# Editing a minibinder against a Xanthomonadaceae N-acetyltransferase

The target is an N-acetyltransferase from Xanthomonadaceae.

Target sequence: MSNAQLNQIPSIELQLFKWISLVEADEIPDCVELKRAGSRIWIKHARQVLAGLGDDVPVLTLSSIQLNPRLKGRGWLTEFIELCDTLIPWPALFVERVQNPRLPTFLRRKGFIELQHANFYRPSKAWRARHGWSPDQALAAQQQADRAHVRPLWENPDAIAHFIARKKEKPR

Starting binder: DDDDEEDESSEEIDKLWEAFLKVFLRVIKALSKGREVSDESEEEFDEIMEELIEHPDLDDEERKELRELAKEFKKFFKRFKKQ

This is the structural model for those sequences.
């Protein structure tokens, strides 16, 4: 099935369901755009290094979210995240390179672990059911992520270039 | 222009998809909270899906795709049932 054929399904939520059912069988591209009625969501099935979960973890990645203005402020993103969390058979939901300054607080409130480069992840419902996910495990994962984010600079005083590079390389 | 308009049939199919999506999201919300799906919701889901599959304005390929989608939903619901 092509991305264009997937987009014939008249809802983003049902497109997501169909894509998940096909991507593990290699019957649809690993990276697609879900789109309907002025909303576009770029998703991919990829492997990531997730502090606290592992080094080669298959995830659903949300790369870009562009909502129809009529949907903004109505809790649509909350519902979509819960949909993703429930639907995926993979260990985690991953949100990459967040640029909207309001999203980090929202994602942390929803239990996401903050990684480097404004990436976020949360273990899926399937993973939590199989392995458990306690507040202590979430705290440990966040602490591990924080050490990786800060450690290269503090461990190597000659890495002052890290401070300088922060100025323009990645908007927040 | 008259060759491509099936607007009334297309509107009917669109309304069926909308109703289906509402039931689907209700079911997913219940499952996300660890709740069971009610027999009424499963019946409503099945009825709407059957009405979509059997809609006369679908071609054979579209109908086949919907039958596969229905099978995927049944497999998905079994992941959450303790039967």
């Amino acid at each position: 099935m092509s991305n264009a054929q997937l987009n014939q399904i008249p809802s983003i939520e049902l497109q997501l369901f169909k894509w998940i059912s096909l991507v593990e069988a290699d019957e649809i591209p690993d990276c697609v755009e879900l789109k309907r009625a002025g909303s576009r969501i770029w998703i991919k099935h990829a492997r990531q290094v997730l502090a606290g979960l592992g080094d080669d973890v298959p995830v659903l990645t949300l790369s870009s979210i562009q909502l129809n203005p009529r949907l903004k402020g109505r809790g649509w993103l909350t519902e979509f995240i819960e949909l993703c969390d429930t639907l995926i058979p993979w260990p985690a939901l991953f949100v990459e390179r967040v640029q909207n300054p309001r999203l980090p607080t929202f994602l942390r409130r929803k239990g996401f672990i903050e990684l480097q480069h404004a990436n976020f992840y949360r273990p899926s419902k399937a993973w939590r059911a199989r392995h458990g996910w306690s507040p202590d495990q979430a705290l440990a994962a966040q602490q591990q992520a924080d050490r990786a984010h800060v450690r290269p600079l503090w461990e190597n005083p000659d890495a002052i270039a890290h401070f300088i590079a922060r100025k323009k390389e990645k908007p927040r | 222009d008259d060759d491509d308009e099936e607007d009334e049939s297309s509107e009917e199919i669109d309304k069926l998809w909308e109703a289906f999506l509402k039931v689907f999201l209700r079911v997913i919300k219940a499952l996300s909270k660890g709740r069971e799906v009610s027999d009424e919701s499963e019946e409503e889901f099945d009825e709407i899906m059957e009405e979509l599959i059997e809609h006369p304005d679908l071609d054979d390929e579209e109908r086949k795709e919907l039958r596969e989608l229905a099978k995927e939903f049944k497999k998905f619901f079994k992941r959450f049932k303790k039967q």

All structures and binding changes here come from computational prediction, not measurement.

## 1. K29F and F76G

Say we engineer K29F and F76G into the binder. Gain, loss or no real change?

Result: A large predicted loss. In the starting design, K29 on helix 1 forms a salt bridge with target E79, and F76 on helix 3 rests against target F17 and L87. Removing both the charge and the ring leaves no reliable pose, and either edit could be responsible.

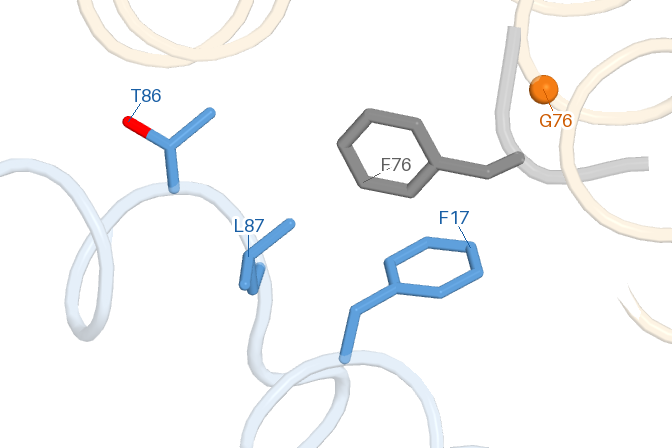
F76G overlaid on the earlier pose near target F17, T86 and L87, with the old side chain gray, the new orange and the target blue. Dashes in these pictures mark polar contacts in a single prediction; the text counts only contacts that most of the models share.

## 2. L21F

Suppose L21F is introduced. What happens to binding?

Result: It is predicted to weaken. The helix 1 ring keeps leucine's contacts with target S11 and E13 and adds L14. However, binder F24 trades target L87 for E13, so the extra bulk may disturb its neighbor's hydrophobic packing.

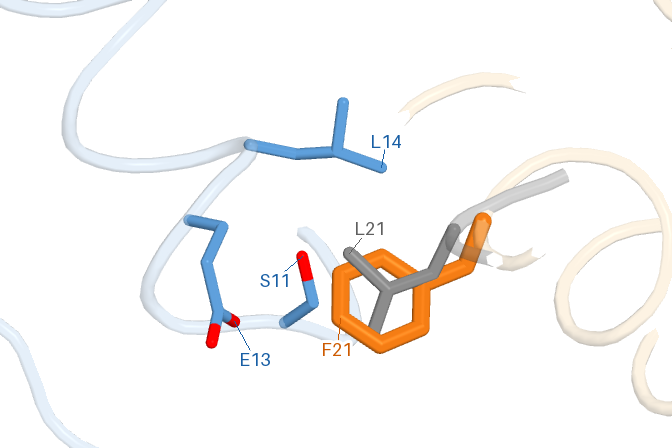
L21F beside target S11, E13 and L14.

## 3. F80M

Does F80M make this a weaker binder?

Result: No, a much stronger one in the model, and it becomes the running best. At this helix 3 position, methionine keeps target K125 but lets go of T86. Binder F24 picks up target E13, while binder L69 loses target K18. These shifts don't explain the gain, though a flexible chain may fit more easily than a ring.

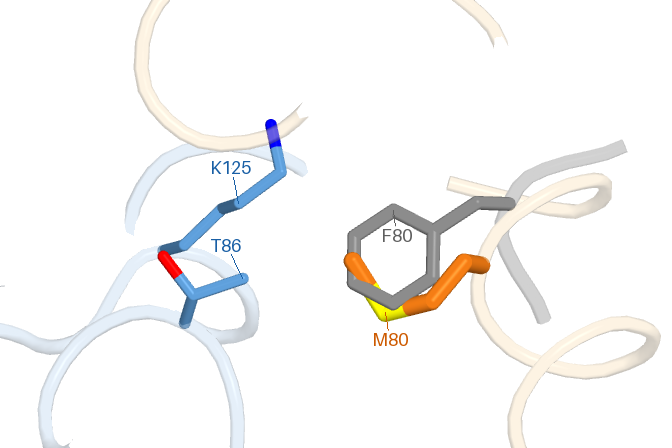
F80M beside target T86 and K125.

## 4. F24Y and L25M

With F24Y and L25M, would the binder hold on more firmly?

Result: No, far less firmly, the prediction says. Binder F24 sits against target E13, L14, F17, L83 and L87, and binder L25 against E13. The variant cannot be placed with confidence. Tyrosine's hydroxyl may suit this largely greasy patch poorly, though methionine could also contribute.

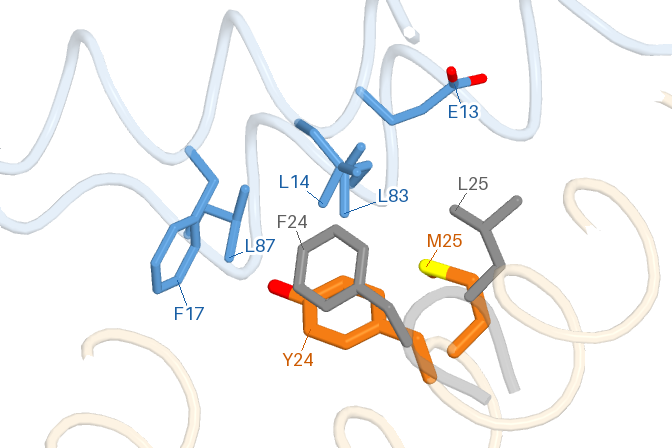
F24Y and L25M among target E13, L14, F17, L83 and L87.

## 5. F24L and F76H

Say we make F24L and F76H. Gain, loss or neither?

Result: A large computed loss, with no dependable pose. Both original rings cover target F17 and L87. Leucine is smaller and histidine more polar, so the pair probably covers that hydrophobic surface less well.

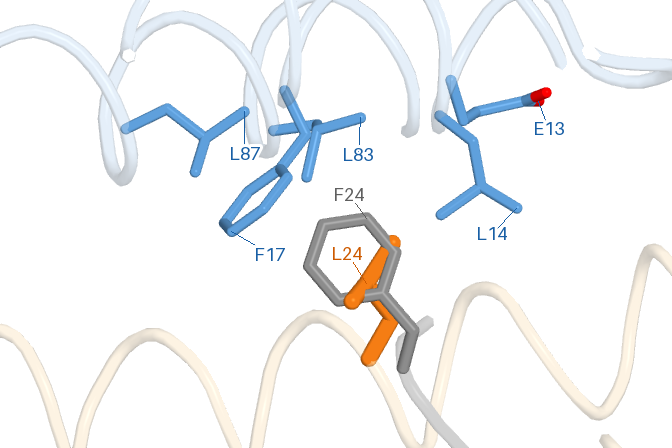
F24L among target E13, L14, F17, L83 and L87.

## 6. L25H and S32H

Suppose L25H and S32H go in. How does binding respond?

Result: It is expected to weaken sharply. On helix 1, H25 adds a hydrogen bond to target E13, and H32 forms one with target E82, which serine only grazed. Binder M80 loses target K125. The new bonds may not repay the cost of stripping water from these polar groups.

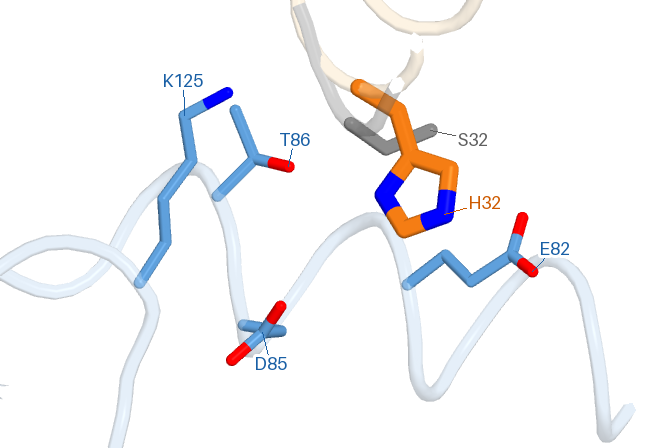
S32H near target E82, D85, T86 and K125.

## 7. E72K and F76R

Do E72K and F76R weaken the binder?

Result: Yes, greatly, in the prediction, and no convincing pose emerges. On helix 3, E72 lay against target F17 and S21, and F76 against target F17 and L87. The edits put positive charge beside a hydrophobic patch and near target K18, both plausible liabilities.

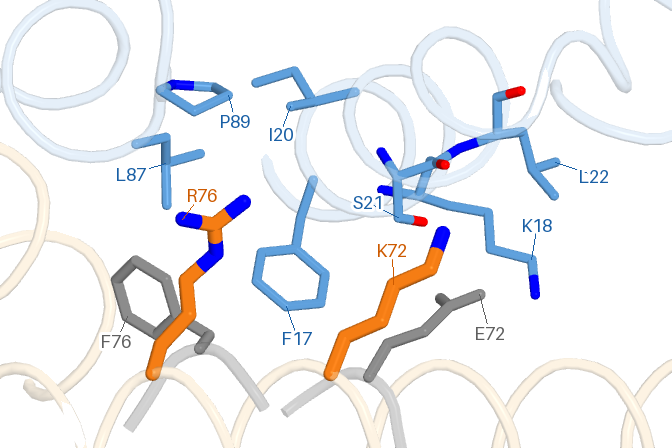
E72K and F76R overlaid on the earlier pose near target F17, K18, S21 and L87.

## 8. E65I and E72D

With E65I and E72D, would the grip be firmer?

Result: Yes, firmer in the model, making this the running best. On helix 3, E65 only brushed target M1 and K18, whereas isoleucine packs against target I9. D72 keeps target F17 and S21 and adds a salt bridge to K18. Binder L69 regains target K18, and binder L21 loses target E13. Both edits make chemical sense, but their effects can't be separated.

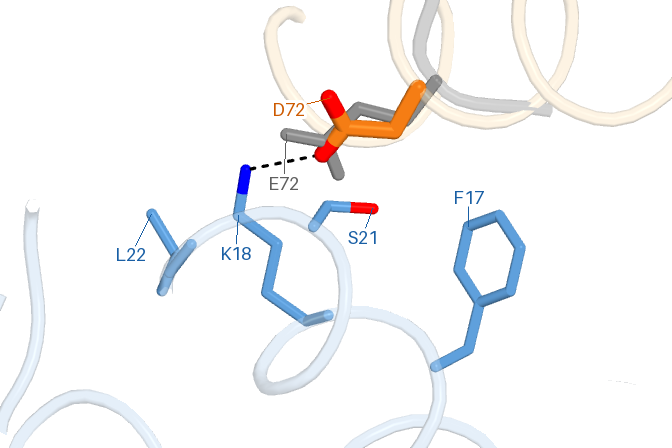
E72D beside target F17, K18, S21 and L22.

## 9. F24K and F73L

Say we build in F24K and F73L. Gain, loss or no real change?

Result: A large predicted loss, without a trustworthy pose. Lysine brings charge to the hydrophobic patch that binder F24 covered, and leucine replaces a helix 3 ring touching target F17. Either could be costly.

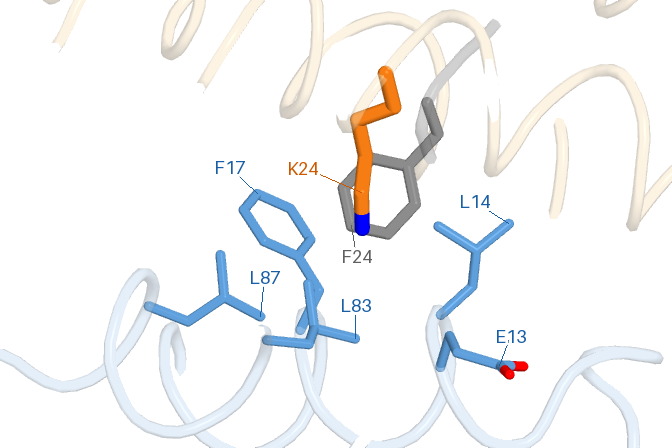
F24K among target E13, L14, F17, L83 and L87.

## 10. F20L and I28V

Suppose we introduce F20L and I28V. What happens?

Result: Predicted binding improves, and this becomes the running best. Both helix 1 residues shrink: L20 now only skims target L14, and V28 keeps target L83 and T86 but loses L87. Binder L21, I65 and F73 gain target E13, Q8 and L14 respectively, while binder R79 loses target P89 and its hydrogen bond to the L87 backbone. Less bulk may let the helices settle differently.

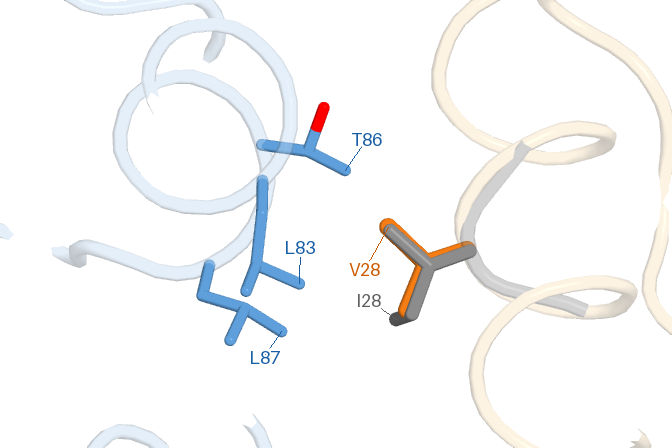
I28V beside target L83, T86 and L87.

## 11. S32A and E61S

Is the binder weaker with S32A and E61S?

Result: Not weaker, just about equivalent in the model, so the running best stays. A32 meets target E82, where serine had grazed T86 and K125. On helix 3, binder position 61 switches its hydrogen bond from target Q5 to Q8, perhaps an even trade.

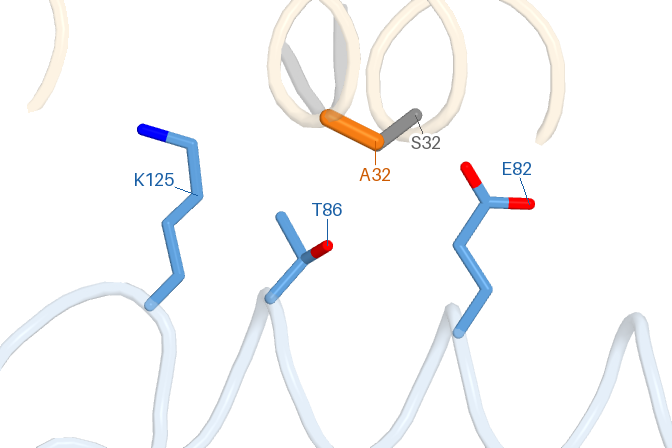
S32A near target E82, T86 and K125.

## 12. E62G

Would E62G give a firmer hold?

Result: No, the predicted hold is about the same. This helix 3 glutamate only brushes target Q8, so glycine gives up little by making no lasting contact.

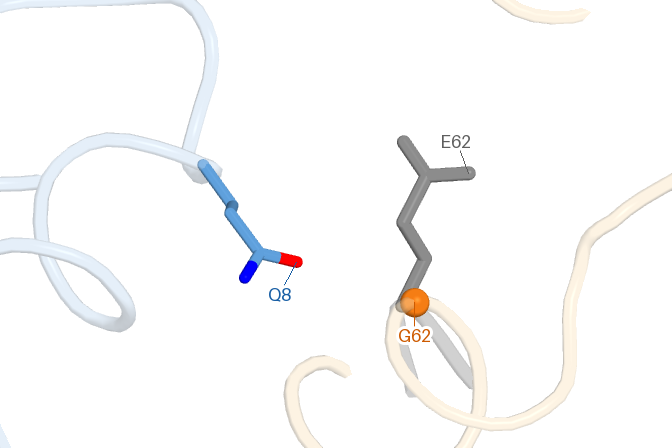
E62G near target Q8.

## 13. V23I and D59S

Say we make V23I and D59S. Gain, loss or neither?

Result: No real predicted change. Neither position, on helix 1 and in a loop respectively, engages the target steadily before or after.

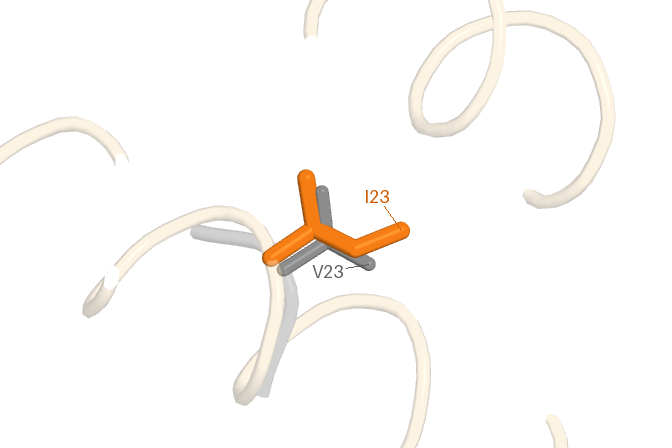
V23I, with no target residue close enough to draw.

## 14. K15R and S32A

Suppose K15R and S32A are introduced. What does binding do?

Result: Little change is expected. Binder position 15, on helix 1, stays positive and off the interface. A32 skims target T86 and K125, just as serine did.

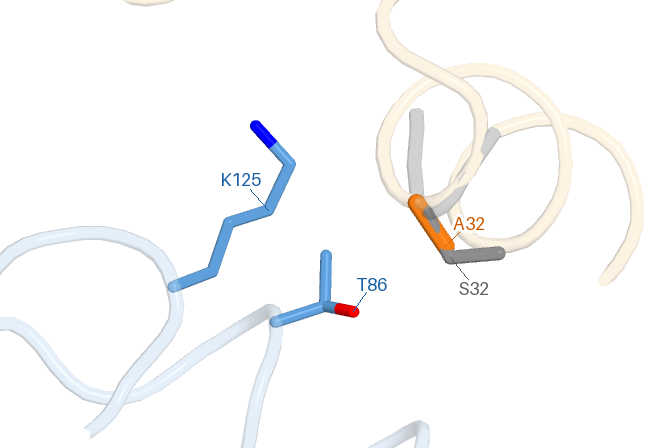
S32A near target T86 and K125.

## 15. S32A and D39K

Do S32A and D39K weaken binding?

Result: No, it is computed to be roughly equal. A32 only grazes target E82, T86 and K125, and the charge reversal on helix 2 has no steady target partner.

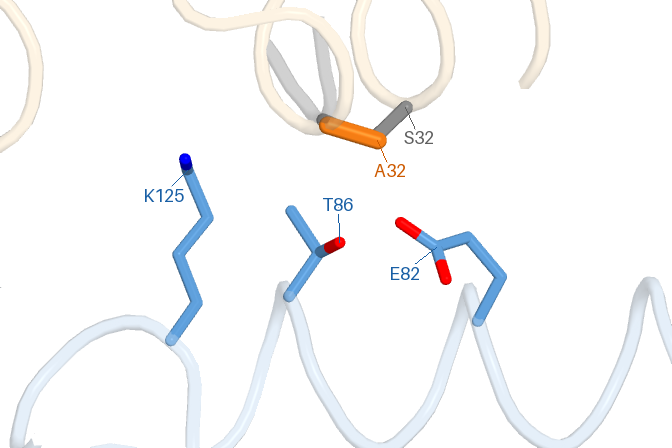
S32A near target E82, T86 and K125.

## 16. D2S and D39K

With D2S and D39K, would the binder hold tighter?

Result: No, about as tightly as before, by prediction. The N-terminal loop and helix 2 each lose a negative charge, but at positions without lasting target contact.

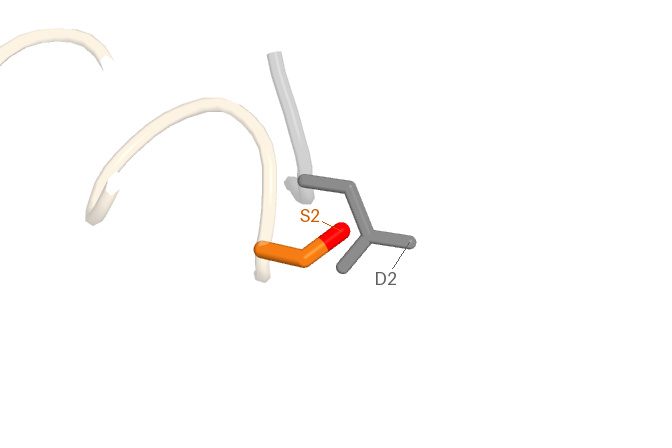
D2S, with no target residue close enough to draw.

## 17. V28H and L31D

Say we engineer in V28H and L31D. Gain, loss or no real change?

Result: A predicted loss. On helix 1, H28 keeps target L83 and T86 and hydrogen bonds to T86. D31 forms a salt bridge with target K125, which leucine only brushed. Binder F24 loses target E13, and binder D72 swaps packing for a hydrogen bond at target S21. Polar groups may cost more to bury here than their bonds return.

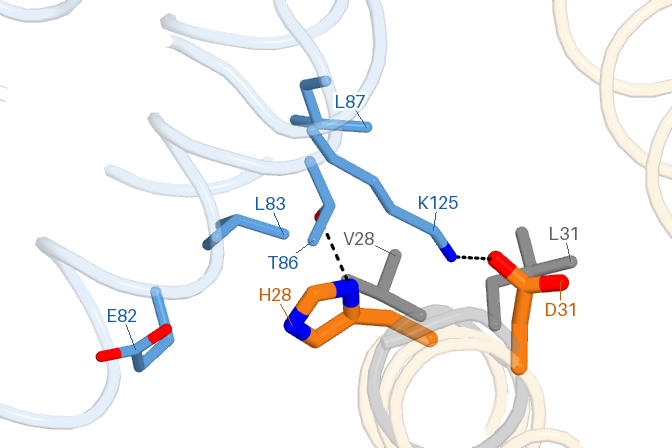
V28H and L31D near target E82, L83, T86, L87 and K125.

## 18. S32A and F77I

Suppose S32A and F77I go in. What happens to binding?

Result: It is predicted to improve, giving a new running best. A32 now rests on target T86, and its backbone hydrogen bonds to target K125. Binder L25 gains target L83, V28 gains L87, and R79 regains the L87 backbone bond. Binder F24 loses target E13 and L83, and I65 loses Q8.

Position 77, on helix 3, has no steady target contact either way. Since the earlier S32A designs changed little, F77I may act through the binder's own packing, but it is never tested alone.

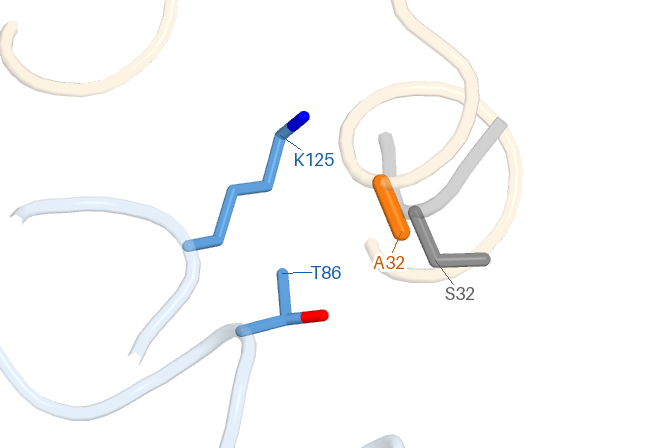
S32A beside target T86 and K125.

## What this target wants

Design 18 is the overall best, carrying F20L, I28V, S32A, E65I, E72D, F77I and F80M. Its modelled interface is confident, and it is predicted to bind far better than the start.

Final binder: DDDDEEDESSEEIDKLWEALLKVFLRVVKALAKGREVSDESEEEFDEIMEELIEHPDLDDEERKILRELAKDFKKFIKRMKKQ

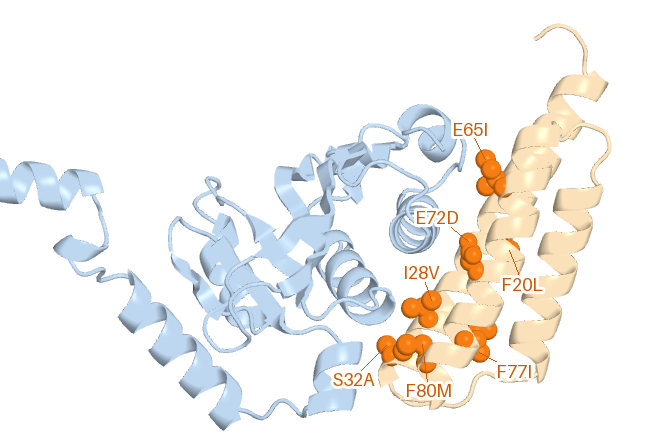
The final complex, with the target pale blue, the binder pale orange and changed side chains as orange spheres.

The predictions favor hydrophobic coverage of target L14, F17, L83 and L87 by helices 1 and 3. Keep binder F24 and F76: every design replacing either lost its pose, though always with a second edit present. Binder W17, L25, L69 and F73 extend this surface, and I65 reaches target I9.

Nearby, the model prefers leucine at binder position 21 and methionine at 80 over phenylalanine. Binder L20, V28 and A32 also suggest modest side chains, though each arrived in a pair.

Around the edge, the favored design matches charges: binder K29 with target E79, and binder E68 and D72 with target K18. Binder E61 hydrogen bonds to target Q5, and binder R79 to the backbone of target L87.

The predictions argue against charged or polar groups on the central patch, and against adding hydrogen bonds at the expense of hydrophobic side chains. Surface edits away from the interface make little predicted difference.